The target was a histidine kinase from Bacillota, and the sequence used may be just one domain of it. Its binding site was a largely helical surface, with a few loops, where nonpolar and aromatic side chains lay among polar and charged ones. The binder was an 82-residue minibinder that presented two helices to this surface. All structures and outcomes here were predicted by a structural model, and none was measured.

Target sequence: MPGGKKVGELMVSLAEYPFVYDTDSLKDAVRVLKEYLNEGKSHRSLLVFSKTKKVAGEKELVGILTVRDILNTIKKNRKCPGEADIFMSWALFYHKDVLEECLVTTVGRAVRPLVKAFVQADDSVTKAVELMMNNNVNLLPVFENKKAVGVIRALDILDYIGELVES

Starting binder sequence: HESPEPEFERRAEALMAQMRALKEQIQQVKQEMEEDEEIPDEEERRRRRAEHQEQLLSLIVAVLRVDIQLDQLFFDYLVEHQ

Structure prediction before any mutation:
């Protein structure tokens, strides 16, 4: 692992990262993701801010919404048996009425709690990787003290160390 | 196309199985690294430690790469069907 590299050197700034509010629908979230894809951007997650709450005069970051969060919301609405295996959600995509019901729910109901894992901009990239592995995530919010400043993604770490360009 | 293809389902299943296998291998290597500290010969302990550290790094990189591929597969599916 690149032991001396800092998270702030590889993170994507909040200003460059797409976002939605916790009161937006999942349909709005998918639309935003599609818009960024059509503009040639490969963002597969969205920052989620509170519509109303602020921290230090800025919007409170509630969490990060991923495609897996959207799929898990579908699973929860169907009360699927067994483990939290996201693969079991495929059958639910064949039922148009279930998918439409999932997409009207709010982002705030779908997003995982933020409290589990985050890093500071001056933390090492090694610490970020350890947190990703321990929490089964491939991205983390980045803070400077209590202020959210960006997102560090496994994609950006791997790109830095050249692993994404290898076949 | 609005319906999933068998190839998409096979690809998703393969990636999920690969992820599970890699995570199991990581746990095995971590257990072996704990056992390395009990090796009495210092030169052998150092060699085993280095070998397992390299192995662990390679497995971590593989996990992250598979995880990104899963996200991309699911993202493509969601966007194409919405």
């Amino acid at each position: 692992m690149p032991g001396g590299k800092k998270v702030g050197e590889l993170m994507v700034s909040l200003a460059e990262y797409p976002f939605v509010y916790d009161t937006d629908s999942l349909k709005d979230a998918v639309r935003v993701l599609k818009e960024y894809l059509n503009e040639g951007k490969s963002h597969r997650s969205l920052l989620v801010f509170s519509k109303t709450k602020k921290v230090a005069g800025e919007k409170e970051l509630v969490g990060i919404l991923t495609v897996r969060d959207i799929l898990n919301t579908i699973k929860k609405n169907r009360k699927c048996p067994g483990e939290a295996d996201i693969f079991m959600s495929w059958a639910l995509f064949y039922h148009k009425d279930v998918l439409e019901e999932c997409l009207v729910t709010t982002v705030g109901r779908a997003v995982r709690p933020l409290v589990k894992a985050f890093v500071q901009a001056d933390d090492s990239v090694t610490k970020a990787v350890e947190l990703m592995m321990n929490n089964n995530v491939n991205l983390l919010p980045v803070f400077e003290n209590k202020k959210a400043v960006g997102v560090i993604r496994a994609l950006d770490i791997l790109d830095y160390i050249g692993e994404l360009v290898e076949s | 196309h609005e319906s999933p293809e068998p190839e998409f389902e096979r690809r998703a299943e393969a990636l999920m199985a690969q992820m599970r296998a890699l995570k199991e291998q990581i746990q095995q290597v971590k257990q072996e690294m704990e056992e390395d500290e009990e090796i009495p010969d210092e030169e052998e302990r150092r060699r085993r430690r280095a070998e397992h550290q390299e192995q662990l790094l390679s497995l971590i990189v593989a996990v992250l790469r598979v995880d990104i591929q899963l996200d991309q597969l699911f993202f493509d599916y969601l966007v194409e069907h919405q």

In the starting model, the binder's first helix lay against target residues I86, F87, W90 and Y94 and made a hydrogen bond to N136. The second helix ran from the target's M133, A154 and L158, past R68, N138 and R44, to V30, K34 and F93. Each trial altered the current lead, initially this starting design, and was compared with it. All changes were made in the binder.

Trial 1 combined E13→S and I68→V, and the design ranked about the same. On the first helix, E13 had rested against the target's F87, which serine hardly reached. On the second, valine kept isoleucine's contact with target A154 but lost L155. Both side chains could apparently be shortened at little cost, and neither change was kept.

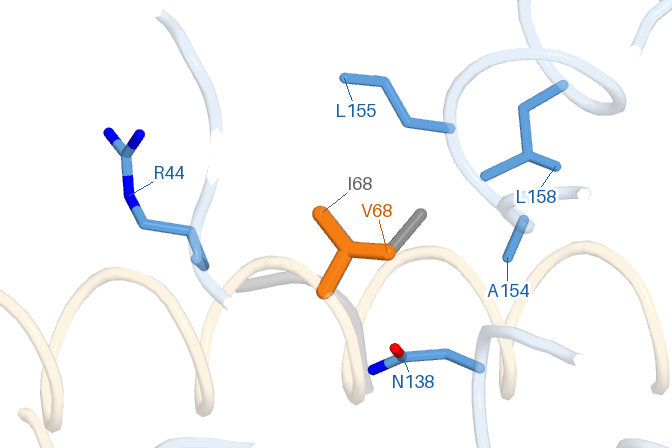
The I68→V change near target A154 and L155, with the old side chain in gray, the new one in orange and target residues in blue. Dashes in these pictures mark polar contacts in a single prediction; the description keeps to bonds found in a majority of the models.

Trial 2 introduced E9→K and L64→K, and the result was a poorer predicted binder. E9 had only grazed target F87 and Y94, whereas L64 had packed against M133 and A154. The variant could not be placed reliably on the target. Burying a charge in the leucine's nonpolar surroundings was a plausible cause, though the charge reversal at position 9 could have contributed.

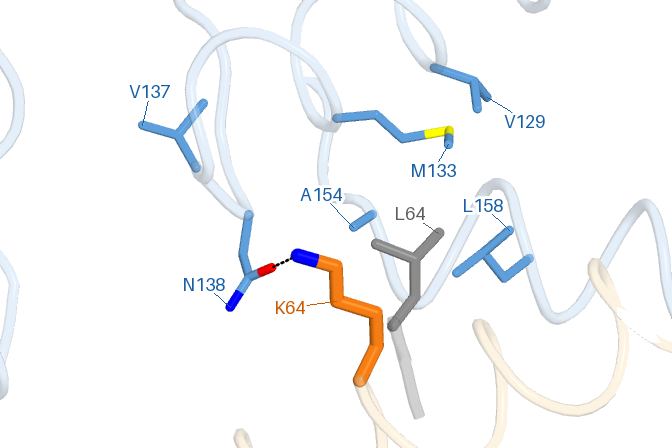
The L64→K change, with target M133, A154 and L158 among its neighbors.

Trial 3, with E13→A and I68→L, left the ranking essentially unchanged. Alanine gave up the contact with target F87, while leucine held A154 and L155 and also reached N138. Elsewhere, binder M16 lost target I86, and binder L78 lost F93. Position 68 seemed to accept aliphatic side chains of several shapes. The starting design remained the current lead.

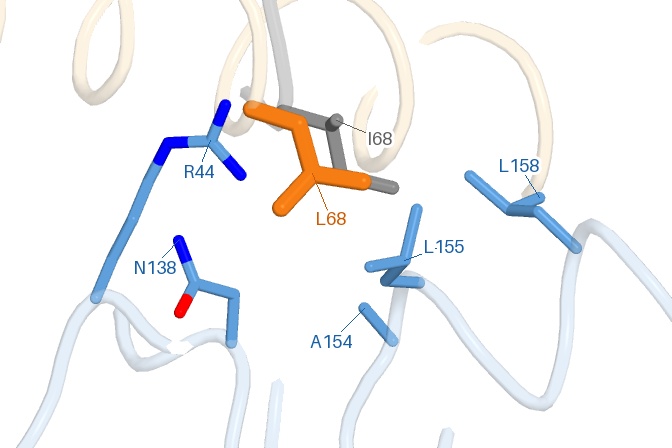
The I68→L change beside target N138, A154 and L155.

In trial 4, E13→D and F74→M again made no clear difference to the rank. Aspartate found no lasting partner, further evidence that position 13 mattered little. F74, on the second helix, had packed against target L71 and W90; methionine kept L71 and exchanged W90 for R68. A flexible nonpolar chain could apparently stand in for the ring, but the pair was not adopted.

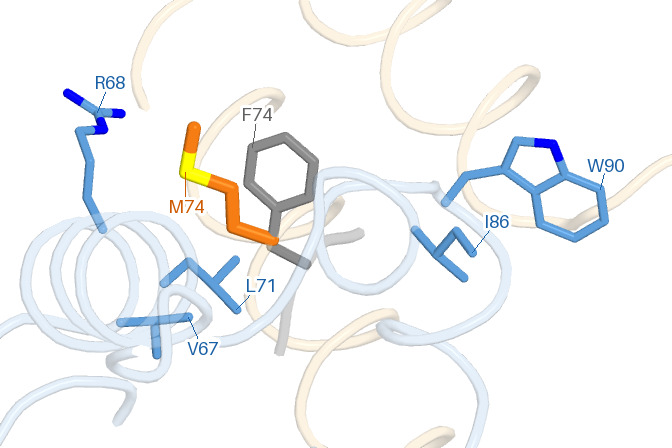
The F74→M change among target R68, L71 and W90.

Trial 5 paired I68→L with Y77→P, and the design ranked level with the current lead. Leucine again added target N138 to its contacts. Y77 had lain against target W90 and F93, and proline retained only F93. Proline usually disturbs a helix, so its position near the end of this one may have limited the cost. New contacts from binder I26 to target M133 and from I60 to V129 may also have compensated. Both changes were left behind.

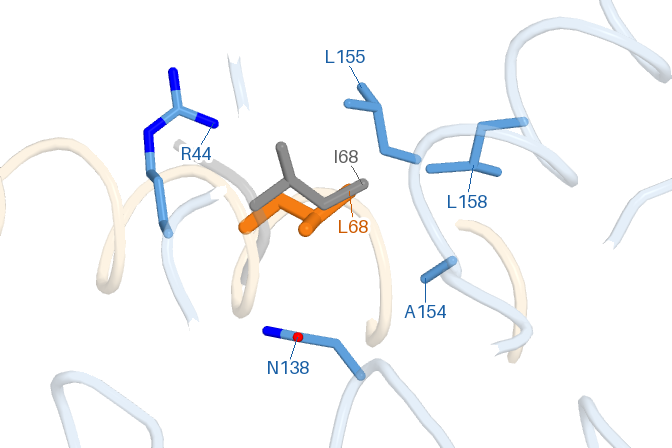
The I68→L change, shown with target R44, N138, A154, L155 and L158.

Trial 6 made the changes E5→A and E80→V, and this design ranked better. Neither glutamate had made a stable contact with the target, and neither did the new alanine near the start of the first helix. Valine, at the end of the second helix, packed against target L37. Nearby, binder F75 gained target S42 and H43 while losing L33, and binder L78 gained L71. A nonpolar residue at 80 may have helped this end settle, but its effect could not be separated from that of the alanine. Both changes entered the current lead.

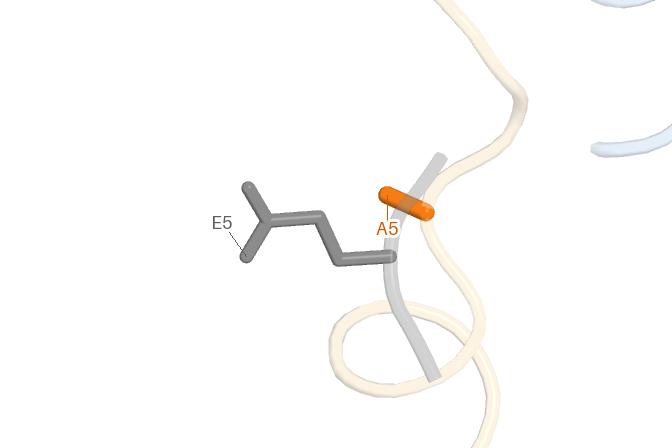
The E5→A change, with no target residue close enough to be drawn.

Trial 7 tested L64→I with F74→D, and the design was expected to be a weaker binder. Isoleucine kept target A154 and traded M133 for L158. F74 had by now been nestled among target R68, L71, I86 and W90. Aspartate formed a salt bridge with R68 and still touched L71, but lost I86 and W90. The binder shifted, and its F8 and A12 also left W90. The new ion pair probably could not replace the ring's nonpolar packing, although the change at 64 may have shared the blame.

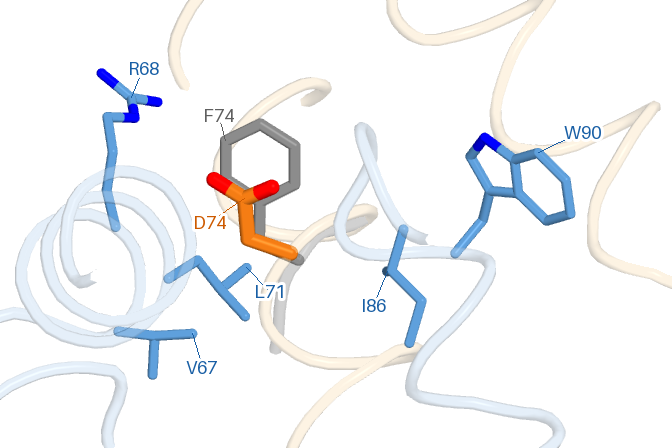
The F74→D change, with target R68, L71, I86 and W90 around it.

With F8→W and V80→Y, trial 8 ranked lower. F8 had packed against target W90 and V80 against L37, but neither larger ring kept a lasting contact. Binder F75 also lost its recent contacts with target S42 and H43. The bulkier side chains may simply have fitted poorly, a reminder that more nonpolar surface need not mean more packing. The current lead stayed in place.

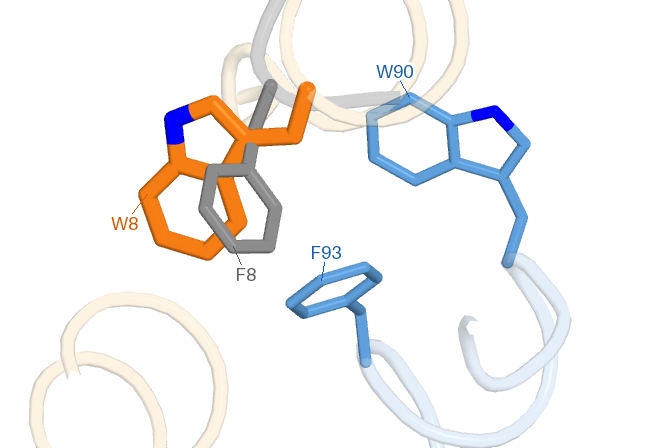
The F8→W change near target W90 and F93.

Trial 9 brought P4→Y and D71→N, and it ranked far worse. Tyrosine lost the proline's contact with target Y94. D71, on the second helix, had made a salt bridge to target R68 and a hydrogen bond to N138, whereas asparagine only brushed them. Binder D67 lost its backbone hydrogen bond with R68 as well. Because asparagine has nearly the shape of aspartate but no charge, the loss of the carboxylate was a likely cause, though it was not tested alone.

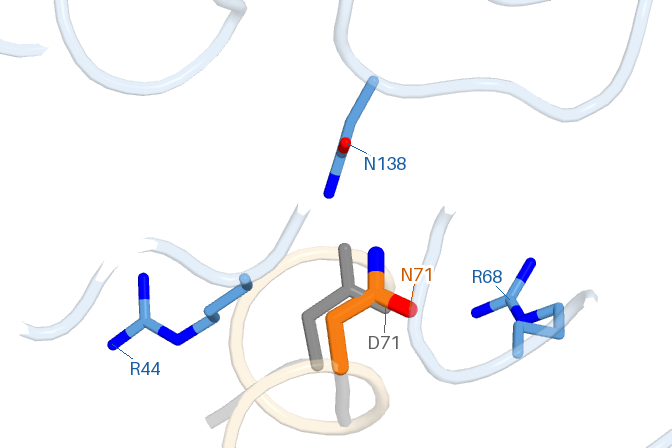
The D71→N change facing target R44, R68 and N138.

Trial 10, with V61→A and D67→M, gave a better predicted binder. Position 61 moved its contact from target L158 to I161. D67 had made a salt bridge and a backbone hydrogen bond with target R68, plus a hydrogen bond to N138. Methionine gave these up and packed against M132, N136, V137 and N138, while binder K23 gained a hydrogen bond to the backbone of target M133. Filling this recess may have been worth more than the polar bonds, especially with D71 still available near R68. The two changes were carried forward together, and neither could be credited alone.

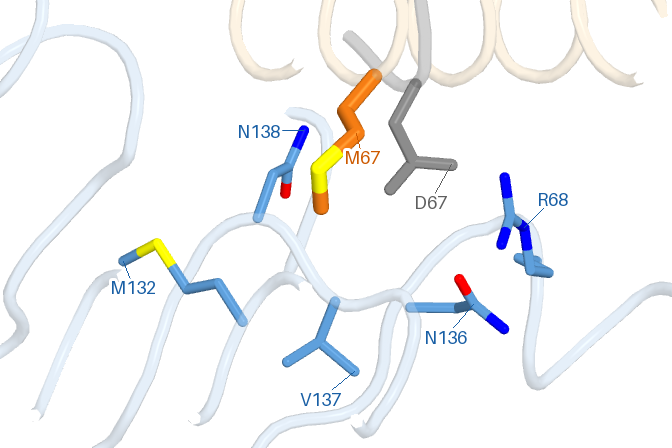
The D67→M change, shown with target R68, M132, N136, V137 and N138.

In trial 11, I60→V and L78→D produced a design that ranked far lower. I60 had touched target V129, and L78 had sat in a nonpolar pocket formed by V30, V67, I70, L71 and F93. No dependable binding arrangement emerged. A carboxylate in that pocket would lose its water without gaining a partner, making it a likelier culprit than the modest shortening at 60.

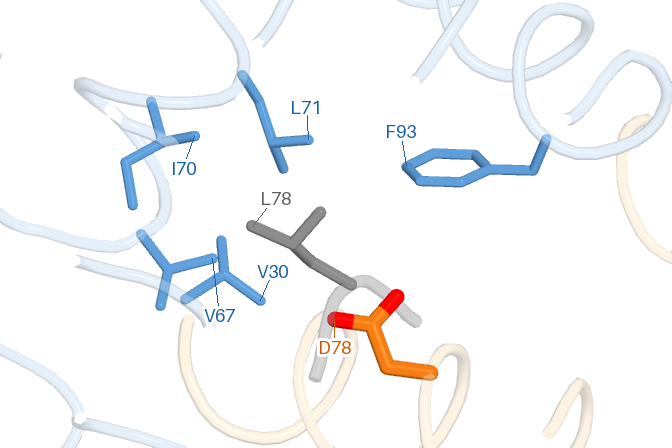
The L78→D change, laid onto the earlier design's pose, among target V30, V67, I70, L71 and F93.

Trial 12 combined K23→D with V79→E, and the design was expected to be a much weaker binder. K23 had reached from the first helix to hydrogen bond with target N136 and the backbone of M133. V79 had packed against target L33 and K34. The variant's position on the target was uncertain, so its contacts could not be read. Aspartate lacks lysine's reach and its ability to donate hydrogen bonds, and glutamate put a charge beside a leucine; either could have been costly.

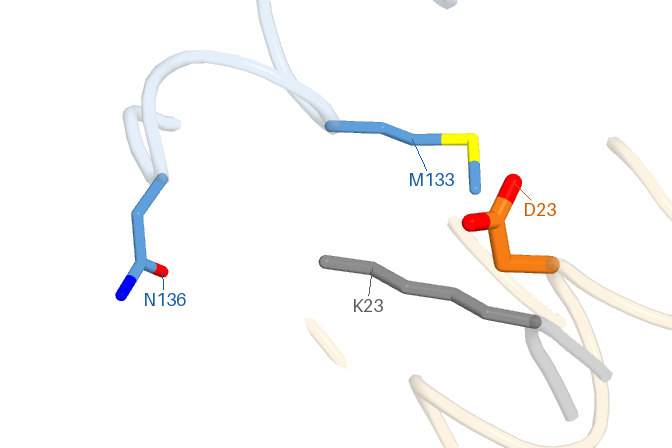
The K23→D change next to target M133 and N136.

Trial 13 tried M67→E and V79→M, and the outcome was a far poorer predicted binder. Again the model found no convincing placement. Glutamate may have been ill suited to the recess by target M132 and V137, yet aspartate had been workable here earlier, so charge alone was an incomplete explanation. Methionine might also have fitted against target L33 and K34 less well than the compact valine. The design from trial 10 remained the current lead.

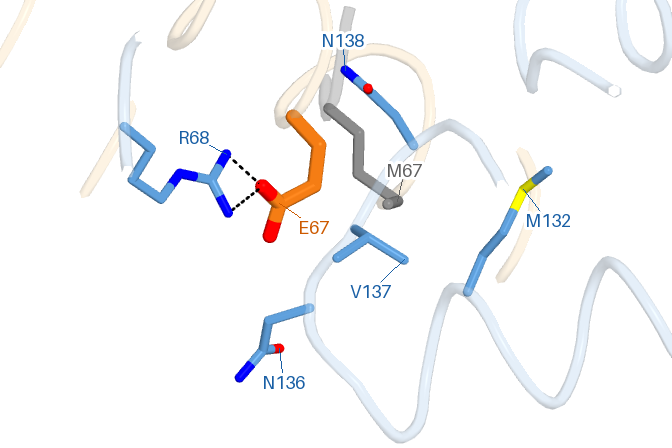
The M67→E change, with target R68, M132, N136, V137 and N138.

Trial 14 introduced F74→Y and V79→I, and the design ranked higher. Tyrosine kept the ring's contacts with target R68, L71 and W90 and extended them to V67 and I86. Isoleucine kept target L33 and K34 and added V30, which binder L78 gave up. Each change enlarged a side chain a little while preserving its shape, which probably allowed fuller packing. Both joined the current lead.

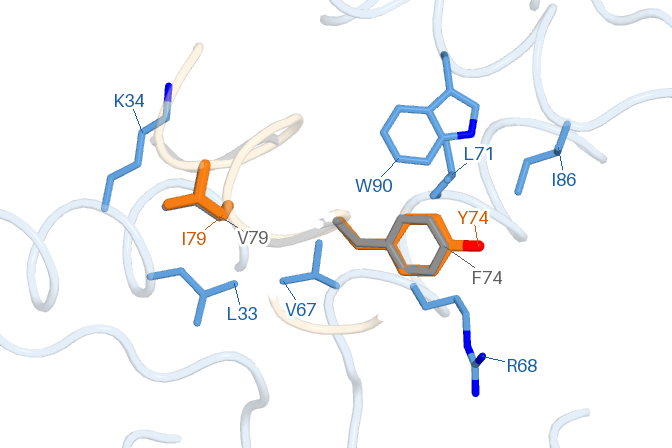
The F74→Y and V79→I changes, with target L33, K34, V67, R68, L71, I86 and W90.

Trial 15 made P4→K and the reversal Y74→F, and it ranked about the same. Lysine scarcely touched target Y94, where proline had packed. Phenylalanine held target R68 and L71 and gained F87, but lost V67, I86 and W90. This suggested that the tyrosine hydroxyl was dispensable and that I79 may have mattered more in trial 14, although the added lysine clouded the comparison. The tolerance at position 4 also pointed toward D71→N as the main problem in trial 9. Neither change was kept.

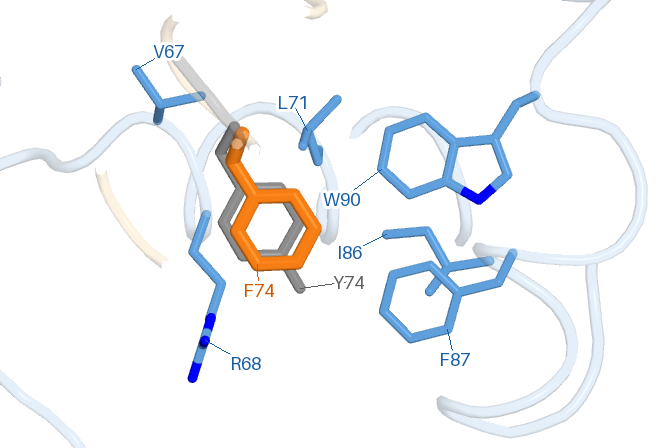
The Y74→F change among target V67, R68, L71, I86, F87 and W90.

The best design overall was that of trial 14, carrying E5→A, V61→A, D67→M, F74→Y, V79→I and E80→V. It ranked far better than the start, and its interface was predicted with confidence. In its final model, A5 touched target W90, while V80 no longer showed a steady contact with L37.

Final binder sequence: HESPAPEFERRAEALMAQMRALKEQIQQVKQEMEEDEEIPDEEERRRRRAEHQEQLLSLIAAVLRVMIQLDQLYFDYLIVHQ

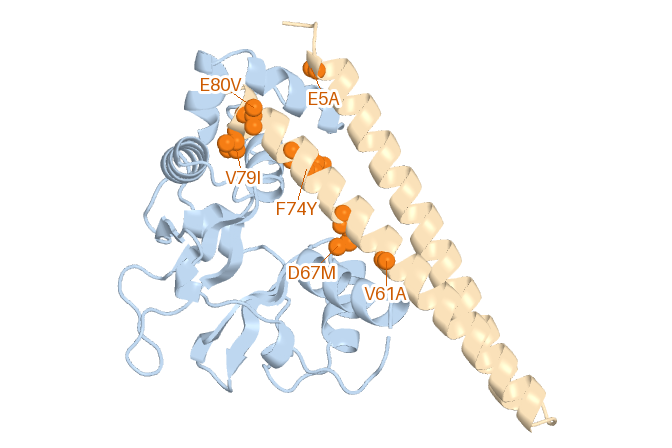
The whole final complex, with the target in pale blue, the binder in pale orange and the side chains that differ from the start as orange spheres.

Taken together, and allowing that changes always came in pairs, the predictions favored a mostly nonpolar face along the binder's second helix. This meant aliphatic residues at 64 and 68 against target A154, methionine at 67 by M132 and V137, and an aromatic ring at 74 against L71 and W90. It continued with leucine at 78 by I70 and F93, and a branched nonpolar residue at 79 against V30, L33 and K34. Binder F75 and Q72 met the target around R44 but were never varied. The favored polar residues were aspartate at 71, near target R68 and N138, and lysine at 23, reaching N136 and the backbone of M133. Positions 13 and 68 allowed some variety. The predictions argued against charges at 64, 74, 78 or 79, glutamate at 67, larger rings at 8 and 80, and removing the carboxylate at 71 or the lysine at 23.